Interviewer: The target is a bacterial polymerase beta nucleotidyltransferase domain-containing protein.

Target sequence: MRYGLKEDTIERIKEVFVLFPCVQKVTLYGSRAKGNYRDGSDIDLTLHGKNLYFSTLQDIAIKLDELYLPYKIDLCIYDNLKNQDLKESIDKFGVGF

Starting minibinder sequence: SESEEMREVREMKKAVEKRKYSPTSLESMIGAVEKVAEEEDSEEVREALKLLREKKEEAEAQQ

Co-folded model of the target and the binder:
């Protein structure tokens, strides 16, 4: 178990991202990365890549929904974030997913 | 011709009318549209920003 998630859950999510080569890196952040999560905590993922579009995130979200996991998976594009406190937290506590 | 950036702005507008997004996801969308606005400050881009910011405020109020 990592981040309060079974290894199978982690691997199924990672297999979705393999389908999208424009995603160069996925970083887990938020409570699961910091270690203060609860059983129902979201899976907060930020995506890195140069030509990464919102339509790509929509396609990824569809694939993740098809896994039928009991978690809300939150996606965003790292390079579009402007909140410096959030970016610093991702940089400091984020973990490669 | 229509830029890919404007297509993405329109997709974001459609998406937030159909689905709820977290404040962090909405911040990322706002950041993307703000980059488009730096190059092309149109009424459509300003309207998209207004909608995304309203949705972010709604999402924050429900936390």
């Amino acid at each position: 178990m990592r981040y309060g998630l079974k290894e199978d859950t982690i691997e199924r999510i990672k297999e979705v991202f393999v389908l999208f080569p424009c995603v160069q890196k996925v970083t887990l952040y938020g409570s699961r990365a910091k270690g203060n999560y609860r059983d129902g905590s979201d899976i907060d993922l930020t995506l890195h890549g140069k030509n990464l579009y919102f339509s790509t995130l929509q396609d990824i979200a569809i694939k993740l929904d098809e896994l039928y996991l009991p978690y809300k998976i939150d996606l965003c594009i790292y390079d579009n974030l402007k909140n410096q406190d959030l970016k610093e937290s991702i940089d400091k506590f984020g973990v490669g997913f | 011709s229509e830029s890919e950036e404007m297509r993405e702005v329109r997709e974001m507008k459609k998406a937030v009318e159909k689905r709820k997004y977290s404040p962090t996801s909405l911040e990322s969308m706002i950041g993307a549209v703000e980059k488009v606005a730096e190059e092309e400050d149109s009424e459509e881009v300003r309207e998209a920003l207004k909608l995304l910011r309203e949705k972010k405020e709604e999402a924050e109020a429900q936390q």

Every structure and binding outcome here is a prediction, with no experimental measurement behind it.

In the first round, how does the binder substitution S22R compare with the starting design in affinity?

Designer: It is predicted to fall far short. The binder's S22 sits in a loop and hydrogen-bonds to target D74. Arginine instead lies against D74 and forms salt bridges with target D42 and D44. Those pairings look attractive, so the contacts alone don't explain the drop; perhaps the site needs serine's small size and short hydrogen bond. The starting sequence remains the working design.

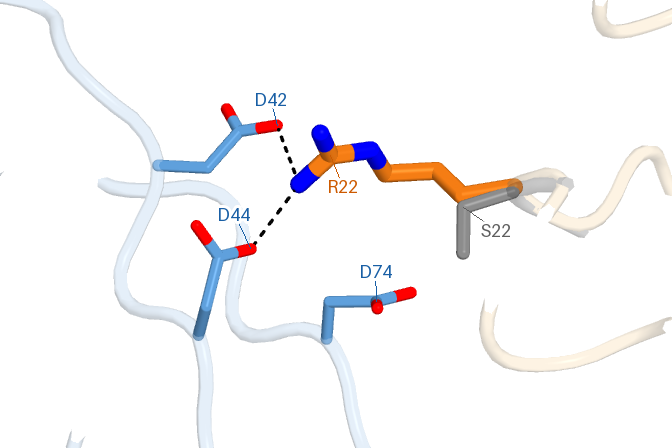
S22R beside target D42, D44 and D74, with the old side chain in gray, the new one in orange and target residues in blue. Here and below, any dashes link polar atoms that lie close in one sampled model; a bond that most other predictions lack is treated as absent in the text.

Interviewer: Suppose E8F is introduced. What happens to binding?

Designer: It is expected to weaken greatly. E8, in the binder's first helix, rests against target Y53 and hydrogen-bonds to the backbone of F54 and S55, and to the S55 side chain. A phenyl ring cannot make those bonds. The variant has no reliable bound arrangement, so where the ring would go is uncertain.

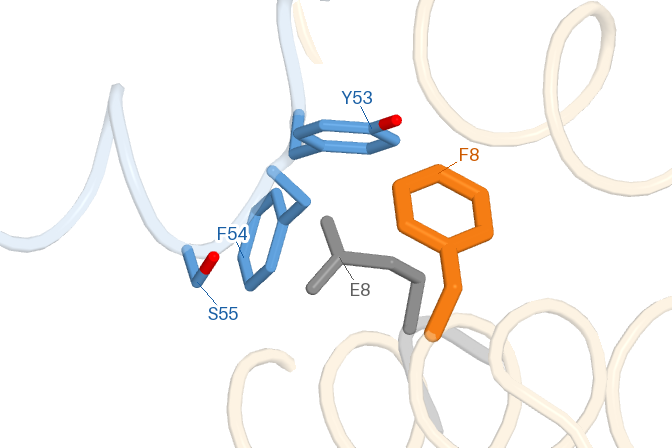
E8F laid onto the earlier design's pose, with target Y53, F54 and S55.

Interviewer: Does S22W make the binder less effective?

Designer: Yes, far less effective in the prediction, and its placement on the target is uncertain. Tryptophan replaces the small hydroxyl that bonds to target D74 with a bulky ring system. Taken with arginine, it suggests that this loop position tolerates large side chains poorly.

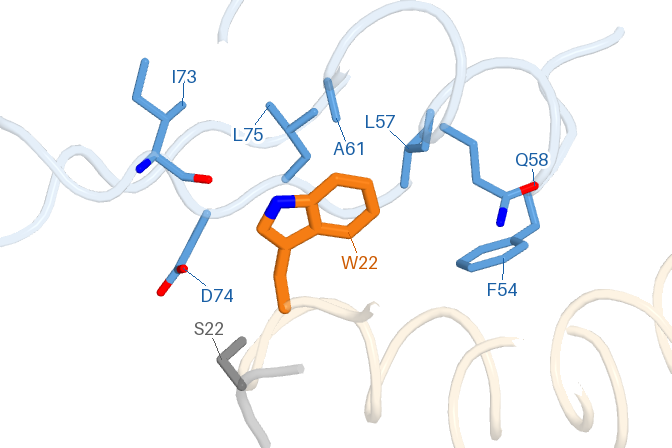
S22W with nearby target residues, including F54, L57, D74 and L75.

Interviewer: How does E34W change the interaction with the target?

Designer: It weakens the modelled interaction. E34, in the binder's second helix, forms a salt bridge with target K82. Tryptophan has no charge to offer that lysine and finds no lasting contact in exchange.

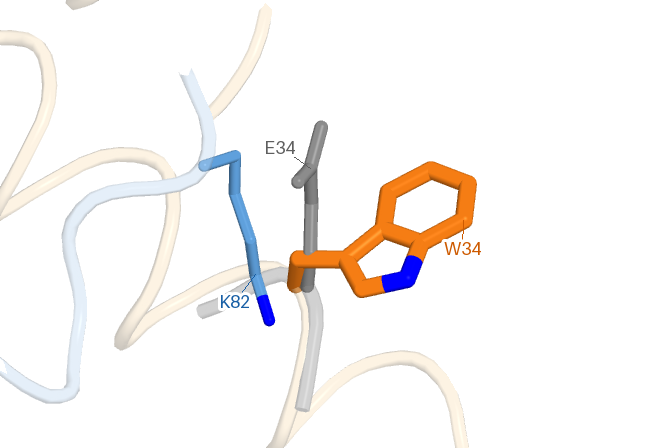
E34W beside target K82.

Interviewer: How does E8I compare with the working design in affinity?

Designer: Its predicted affinity is much lower. Isoleucine is smaller than phenylalanine but equally unable to reproduce glutamate's hydrogen bonds to target F54 and S55. Their loss is the likely cause, though no trustworthy pose emerges to show it.

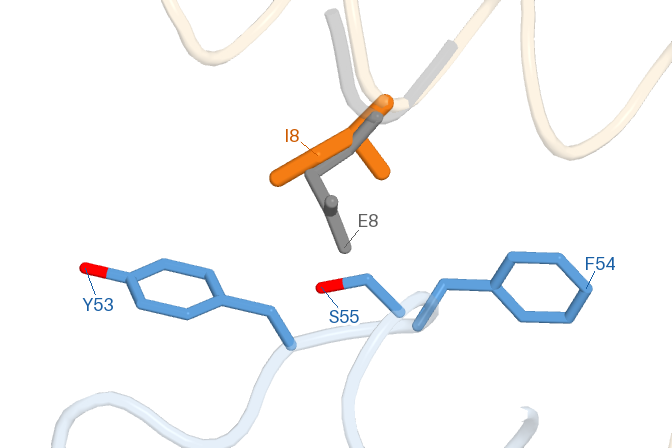
E8I with target Y53, F54 and S55.

Interviewer: Suppose the binder carries S28N. What happens to binding?

Designer: The prediction is a large loss. S28, in the binder's second helix, touches target C76 and hydrogen-bonds to the backbone of I77, both in a strand. Asparagine keeps these contacts and also presses against I77. However, binder E27 loses its contact with target L81 and its bond to the K82 backbone, while binder K35 loses its bond to target N80. The larger side chain seems to unsettle its neighbours.

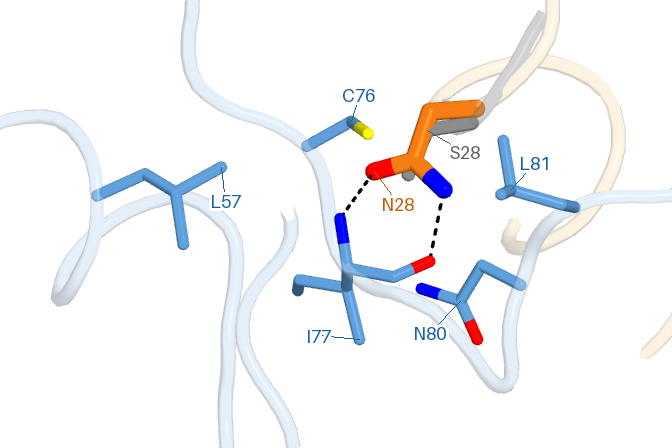
S28N among target L57, C76, I77, N80 and L81.

Interviewer: Does E34F leave the binder less effective?

Designer: Yes, it is computed to be much less effective. Like tryptophan, phenylalanine gives up the salt bridge to target K82 and makes no consistent contact. Both results point to the value of a negative charge here, though the contacts don't say why phenylalanine fares worse.

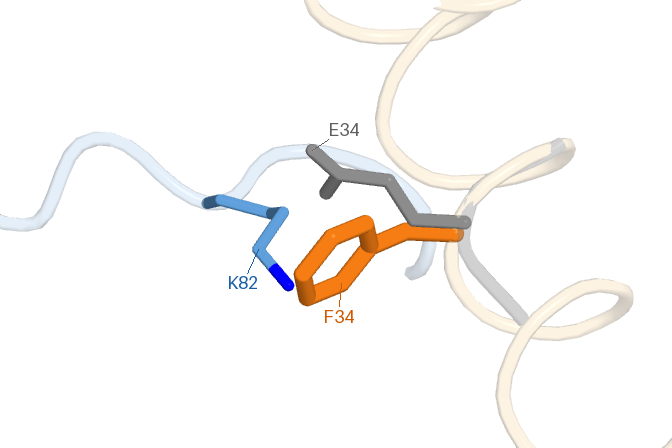
E34F beside target K82.

Interviewer: What does K35I do to the interaction?

Designer: It is predicted to weaken it. From the binder's second helix, K35 hydrogen-bonds to the target's D79 backbone and to N80. Isoleucine is shorter and lacks the amino group, which probably explains why it has no steady hold on the target.

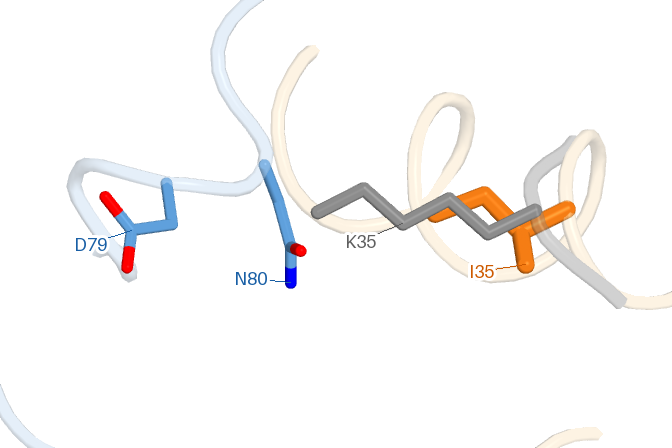
K35I with target D79 and N80.

Interviewer: Where does A15L stand against the working design?

Designer: Far below it in predicted affinity. A15, in the binder's first helix, sits against target F54. Leucine keeps that contact and reaches target Q58, against which binder Y21 now packs too. The added contacts don't account for the loss, but a methyl group may be all that fits comfortably here.

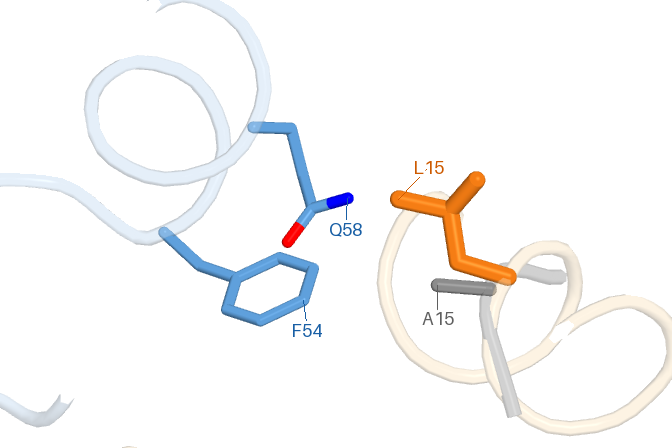
A15L with target F54 and Q58.

Interviewer: Suppose E8T goes in. What becomes of binding?

Designer: It is expected to weaken sharply. Threonine only grazes target F54, apparently too short to make glutamate's hydrogen bonds. Binder R19 gains a salt bridge with target D65, but the second helix loosens: binder E27 loses its contact with target L81 and its bond to the K82 backbone, and binder S28 comes away from target C76. In this design, E8 may help position the whole binder.

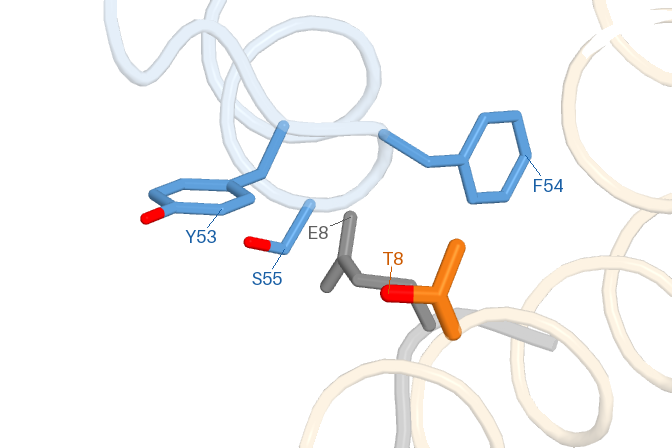
E8T with target Y53, F54 and S55.

Interviewer: Does E11L make the binder less effective?

Designer: No, it is predicted to be more effective. E11, in the binder's first helix, lies against target F54, and leucine touches both F54 and S55. A plausible reading is that an aromatic face is a poor neighbour for a carboxylate, and that leucine covers the patch better. E11L is carried forward into the working design.

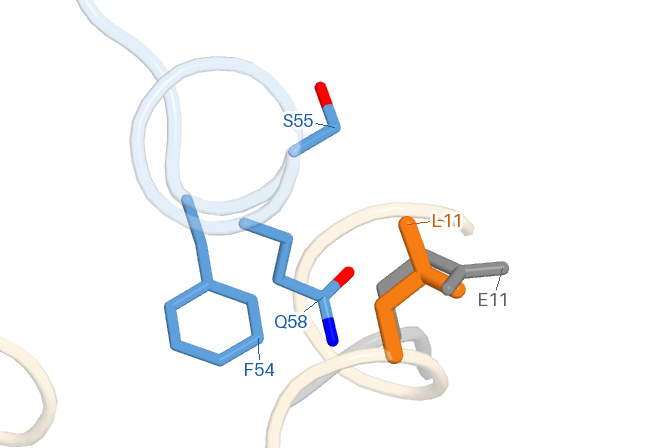
E11L with target F54, S55 and Q58.

Interviewer: With L11 in place, how does S28M change the interaction?

Designer: It greatly weakens the computed interaction. Methionine reaches target L57, C76, I77 and N80, but gives up serine's hydrogen bond to the I77 backbone. Binder E27 also loses its contact with target L81 and its bonds to the backbone of K82 and N83. As with asparagine, extra bulk here appears to cost E27 its grip on that loop.

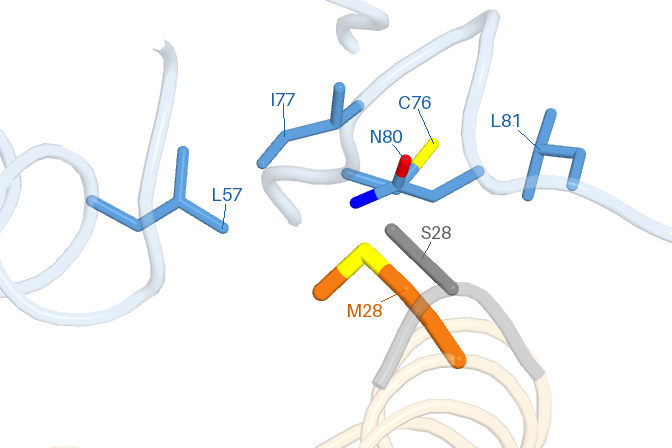
S28M among target L57, C76, I77, N80 and L81.

Interviewer: How does L11K compare with the working design?

Designer: It matches it closely in predicted affinity. Lysine touches target F54 and S55 just as leucine does, presumably through the hydrocarbon part of its side chain. The earlier gain may therefore reflect reaching S55 or removing the negative charge, without any strict need for a nonpolar residue. The working design keeps L11.

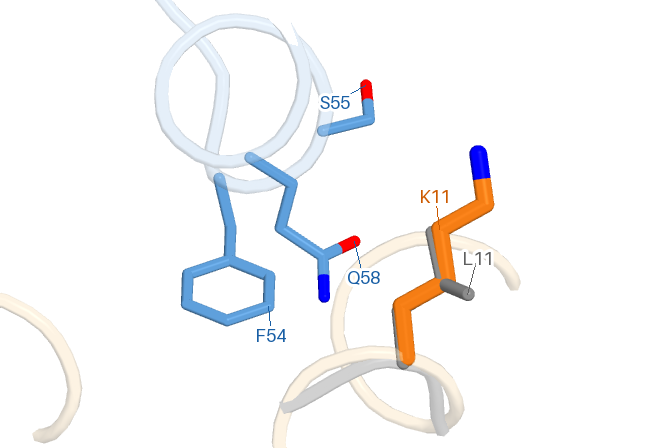
L11K with target F54, S55 and Q58.

Interviewer: Suppose A15I is introduced. What happens to binding?

Designer: It weakens in the prediction. Isoleucine still meets target F54, while binder R19 gains a salt bridge to target D65 and binder Y21 a hydrogen bond to target Q58. Those gains don't explain a decline. Since leucine also does poorly, alanine may simply let the helix sit more comfortably against the target's ring.

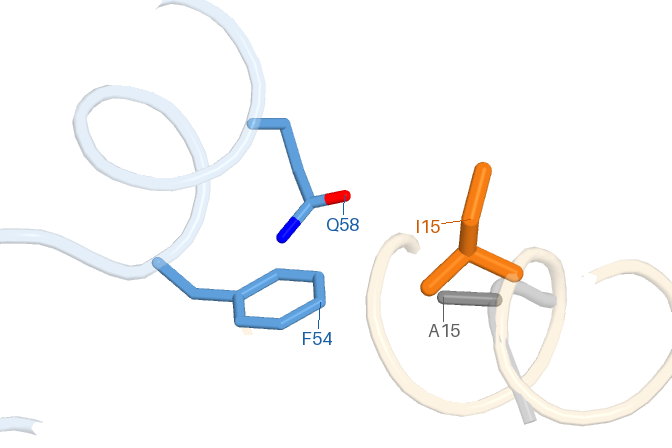
A15I with target F54 and Q58.

Interviewer: Does E27D leave the binder less effective?

Designer: No, it is modelled as more effective. E27, in the binder's second helix, touches target L81 and N83 and hydrogen-bonds to the backbone of K82 and N83. Aspartate keeps those bonds and now nestles against K82 and N83. Being one carbon shorter, it may present its carboxylate to the loop with less slack. E27D joins E11L in the working design.

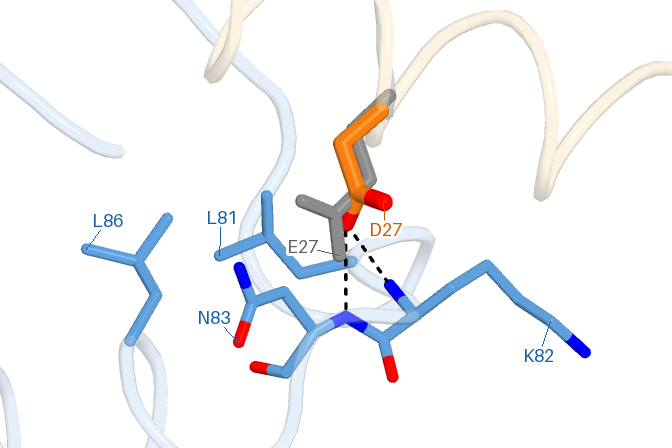
E27D with target L81, K82, N83 and L86.

Interviewer: How does D27S then change the interaction?

Designer: It is expected to weaken it. Serine merely brushes target N80 and L81, and the bonds to the K82 and N83 backbone disappear. Binder Y21 also loses contact with target F54. Shortness alone seems insufficient: the loop appears to favor a carboxylate, a good acceptor for backbone NH groups. The binder keeps D27.

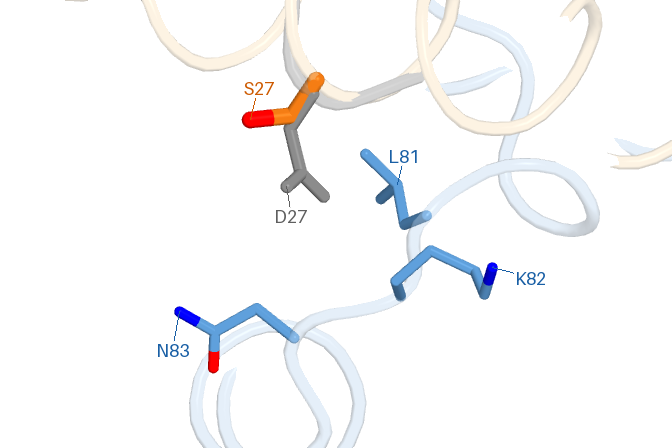
D27S with target L81, K82 and N83.

Interviewer: With D27 present, how does S28M compare with the working design?

Designer: This time the predicted affinity is about the same. Methionine again trades serine's backbone bond for contacts with target L57, C76, I77 and N80. Binder L11 loses touch with target S55, and binder T24 with target Y29, but the binder's D27 keeps its bonds to the loop. E27D is the only difference from the earlier S28M round, so aspartate seems to accommodate a bulky neighbour where glutamate cannot. With no gain, S28 stays.

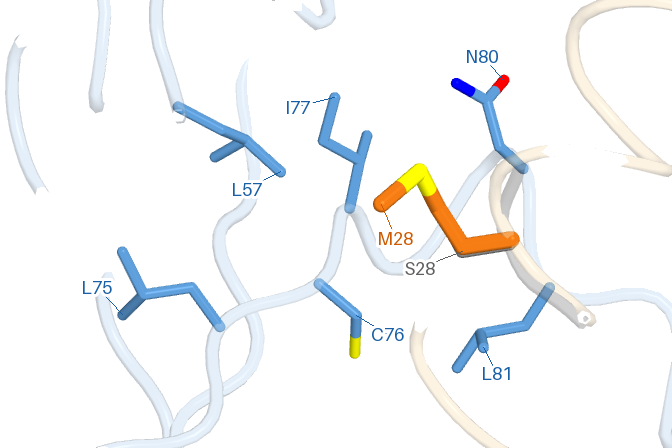
S28M with surrounding target residues, including L57, C76, I77 and N80.

Interviewer: Suppose the binder takes Y21Q. What happens to binding?

Designer: Little change is predicted. In the working design, the binder's loop residue Y21 leans on target F54, whereas glutamine makes no persistent contact. That suggests the ring contact is dispensable, but the substitution brings no benefit and is not kept.

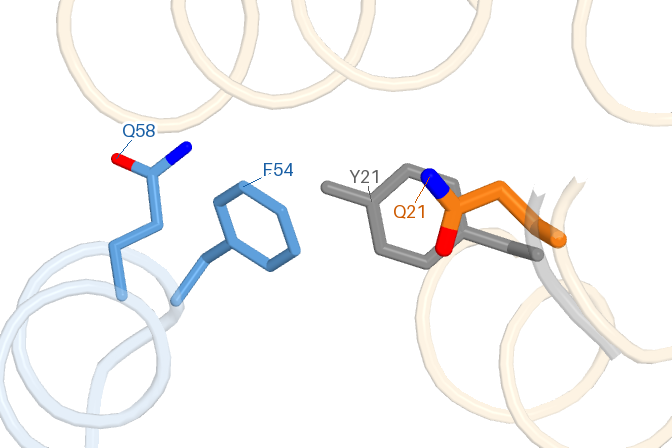
Y21Q with target F54 and Q58.

Interviewer: Does E8T make the present working design less effective?

Designer: No, it is predicted to be about equally effective. Threonine only skims target Y53 and F54, without glutamate's hydrogen bonds, and binder Y21 slips off F54. Binder R7, however, gains a hydrogen bond to target S55, which may partly compensate. The same substitution is very costly in the starting design, so L11 and D27 may make the binder less dependent on E8, though their separate roles in this are unknown. E8 stays.

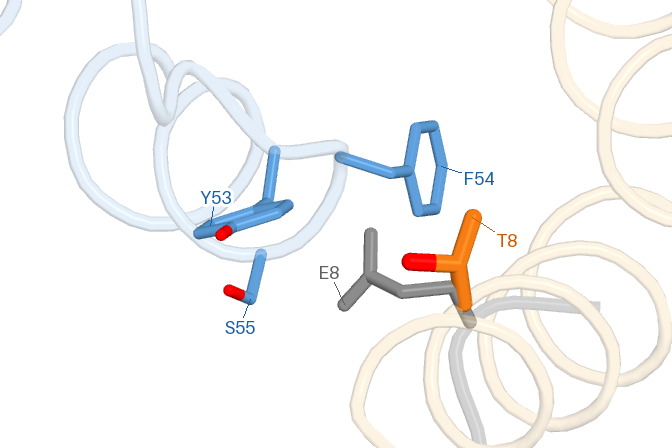
E8T beside target Y53, F54 and S55.

Interviewer: Which design comes out best overall?

Designer: The one carrying E11L and E27D. It is predicted to bind far better than the starting design, and its interface is modelled with confidence.

Final sequence: SESEEMREVRLMKKAVEKRKYSPTSLDSMIGAVEKVAEEEDSEEVREALKLLREKKEEAEAQQ

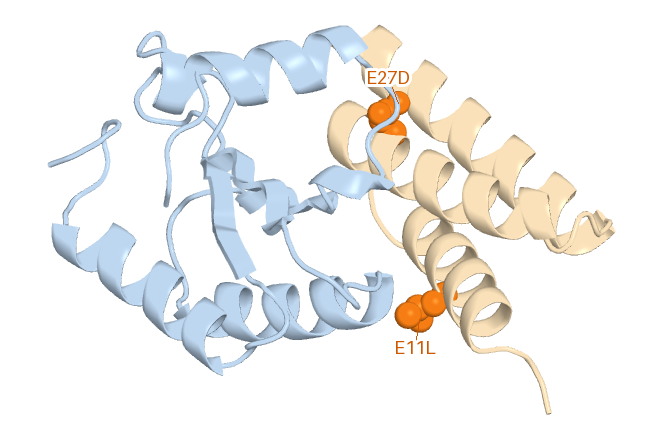
The whole final complex, with the target in pale blue, the binder in pale orange and the side chains changed by E11L and E27D as orange spheres.

Interviewer: What does this target want from a binder?

Designer: The predictions favor a close fit around target F54, supplied by binder L11, M12, A15, Y21 and M29. Position 11 does better with leucine than glutamate, and lysine serves about as well. Position 15 favors alanine over leucine or isoleucine, while Y21 can give way to glutamine. Beside this patch, binder E8 bonds to the backbone of target F54 and S55. Glutamate is the safest choice there, with threonine tolerated only in the improved design.

Along the target's strand and the residues that follow it, the predictions favor polar side chains of the right length. The binder does best with aspartate at 27 for the backbone of target K82 and N83, glutamate at 34 for the charge of K82, and lysine at 35 for target D79 and N80. Serine suits binder positions 22 and 28, although methionine at 28 is tolerated beside D27. Binder T24 and S25 also contact the strand, but like M12 and M29 they are never varied, so their preferences are unknown.

The changes to avoid, on these predictions, are bulk at binder positions 15 and 22, bulk at 28 next to E27, loss of the carboxylate at 27, and hydrophobic replacements at 8, 34 and 35. Added contact alone is a poor guide, because a larger side chain can touch more of the target while its neighbours lose their hydrogen bonds.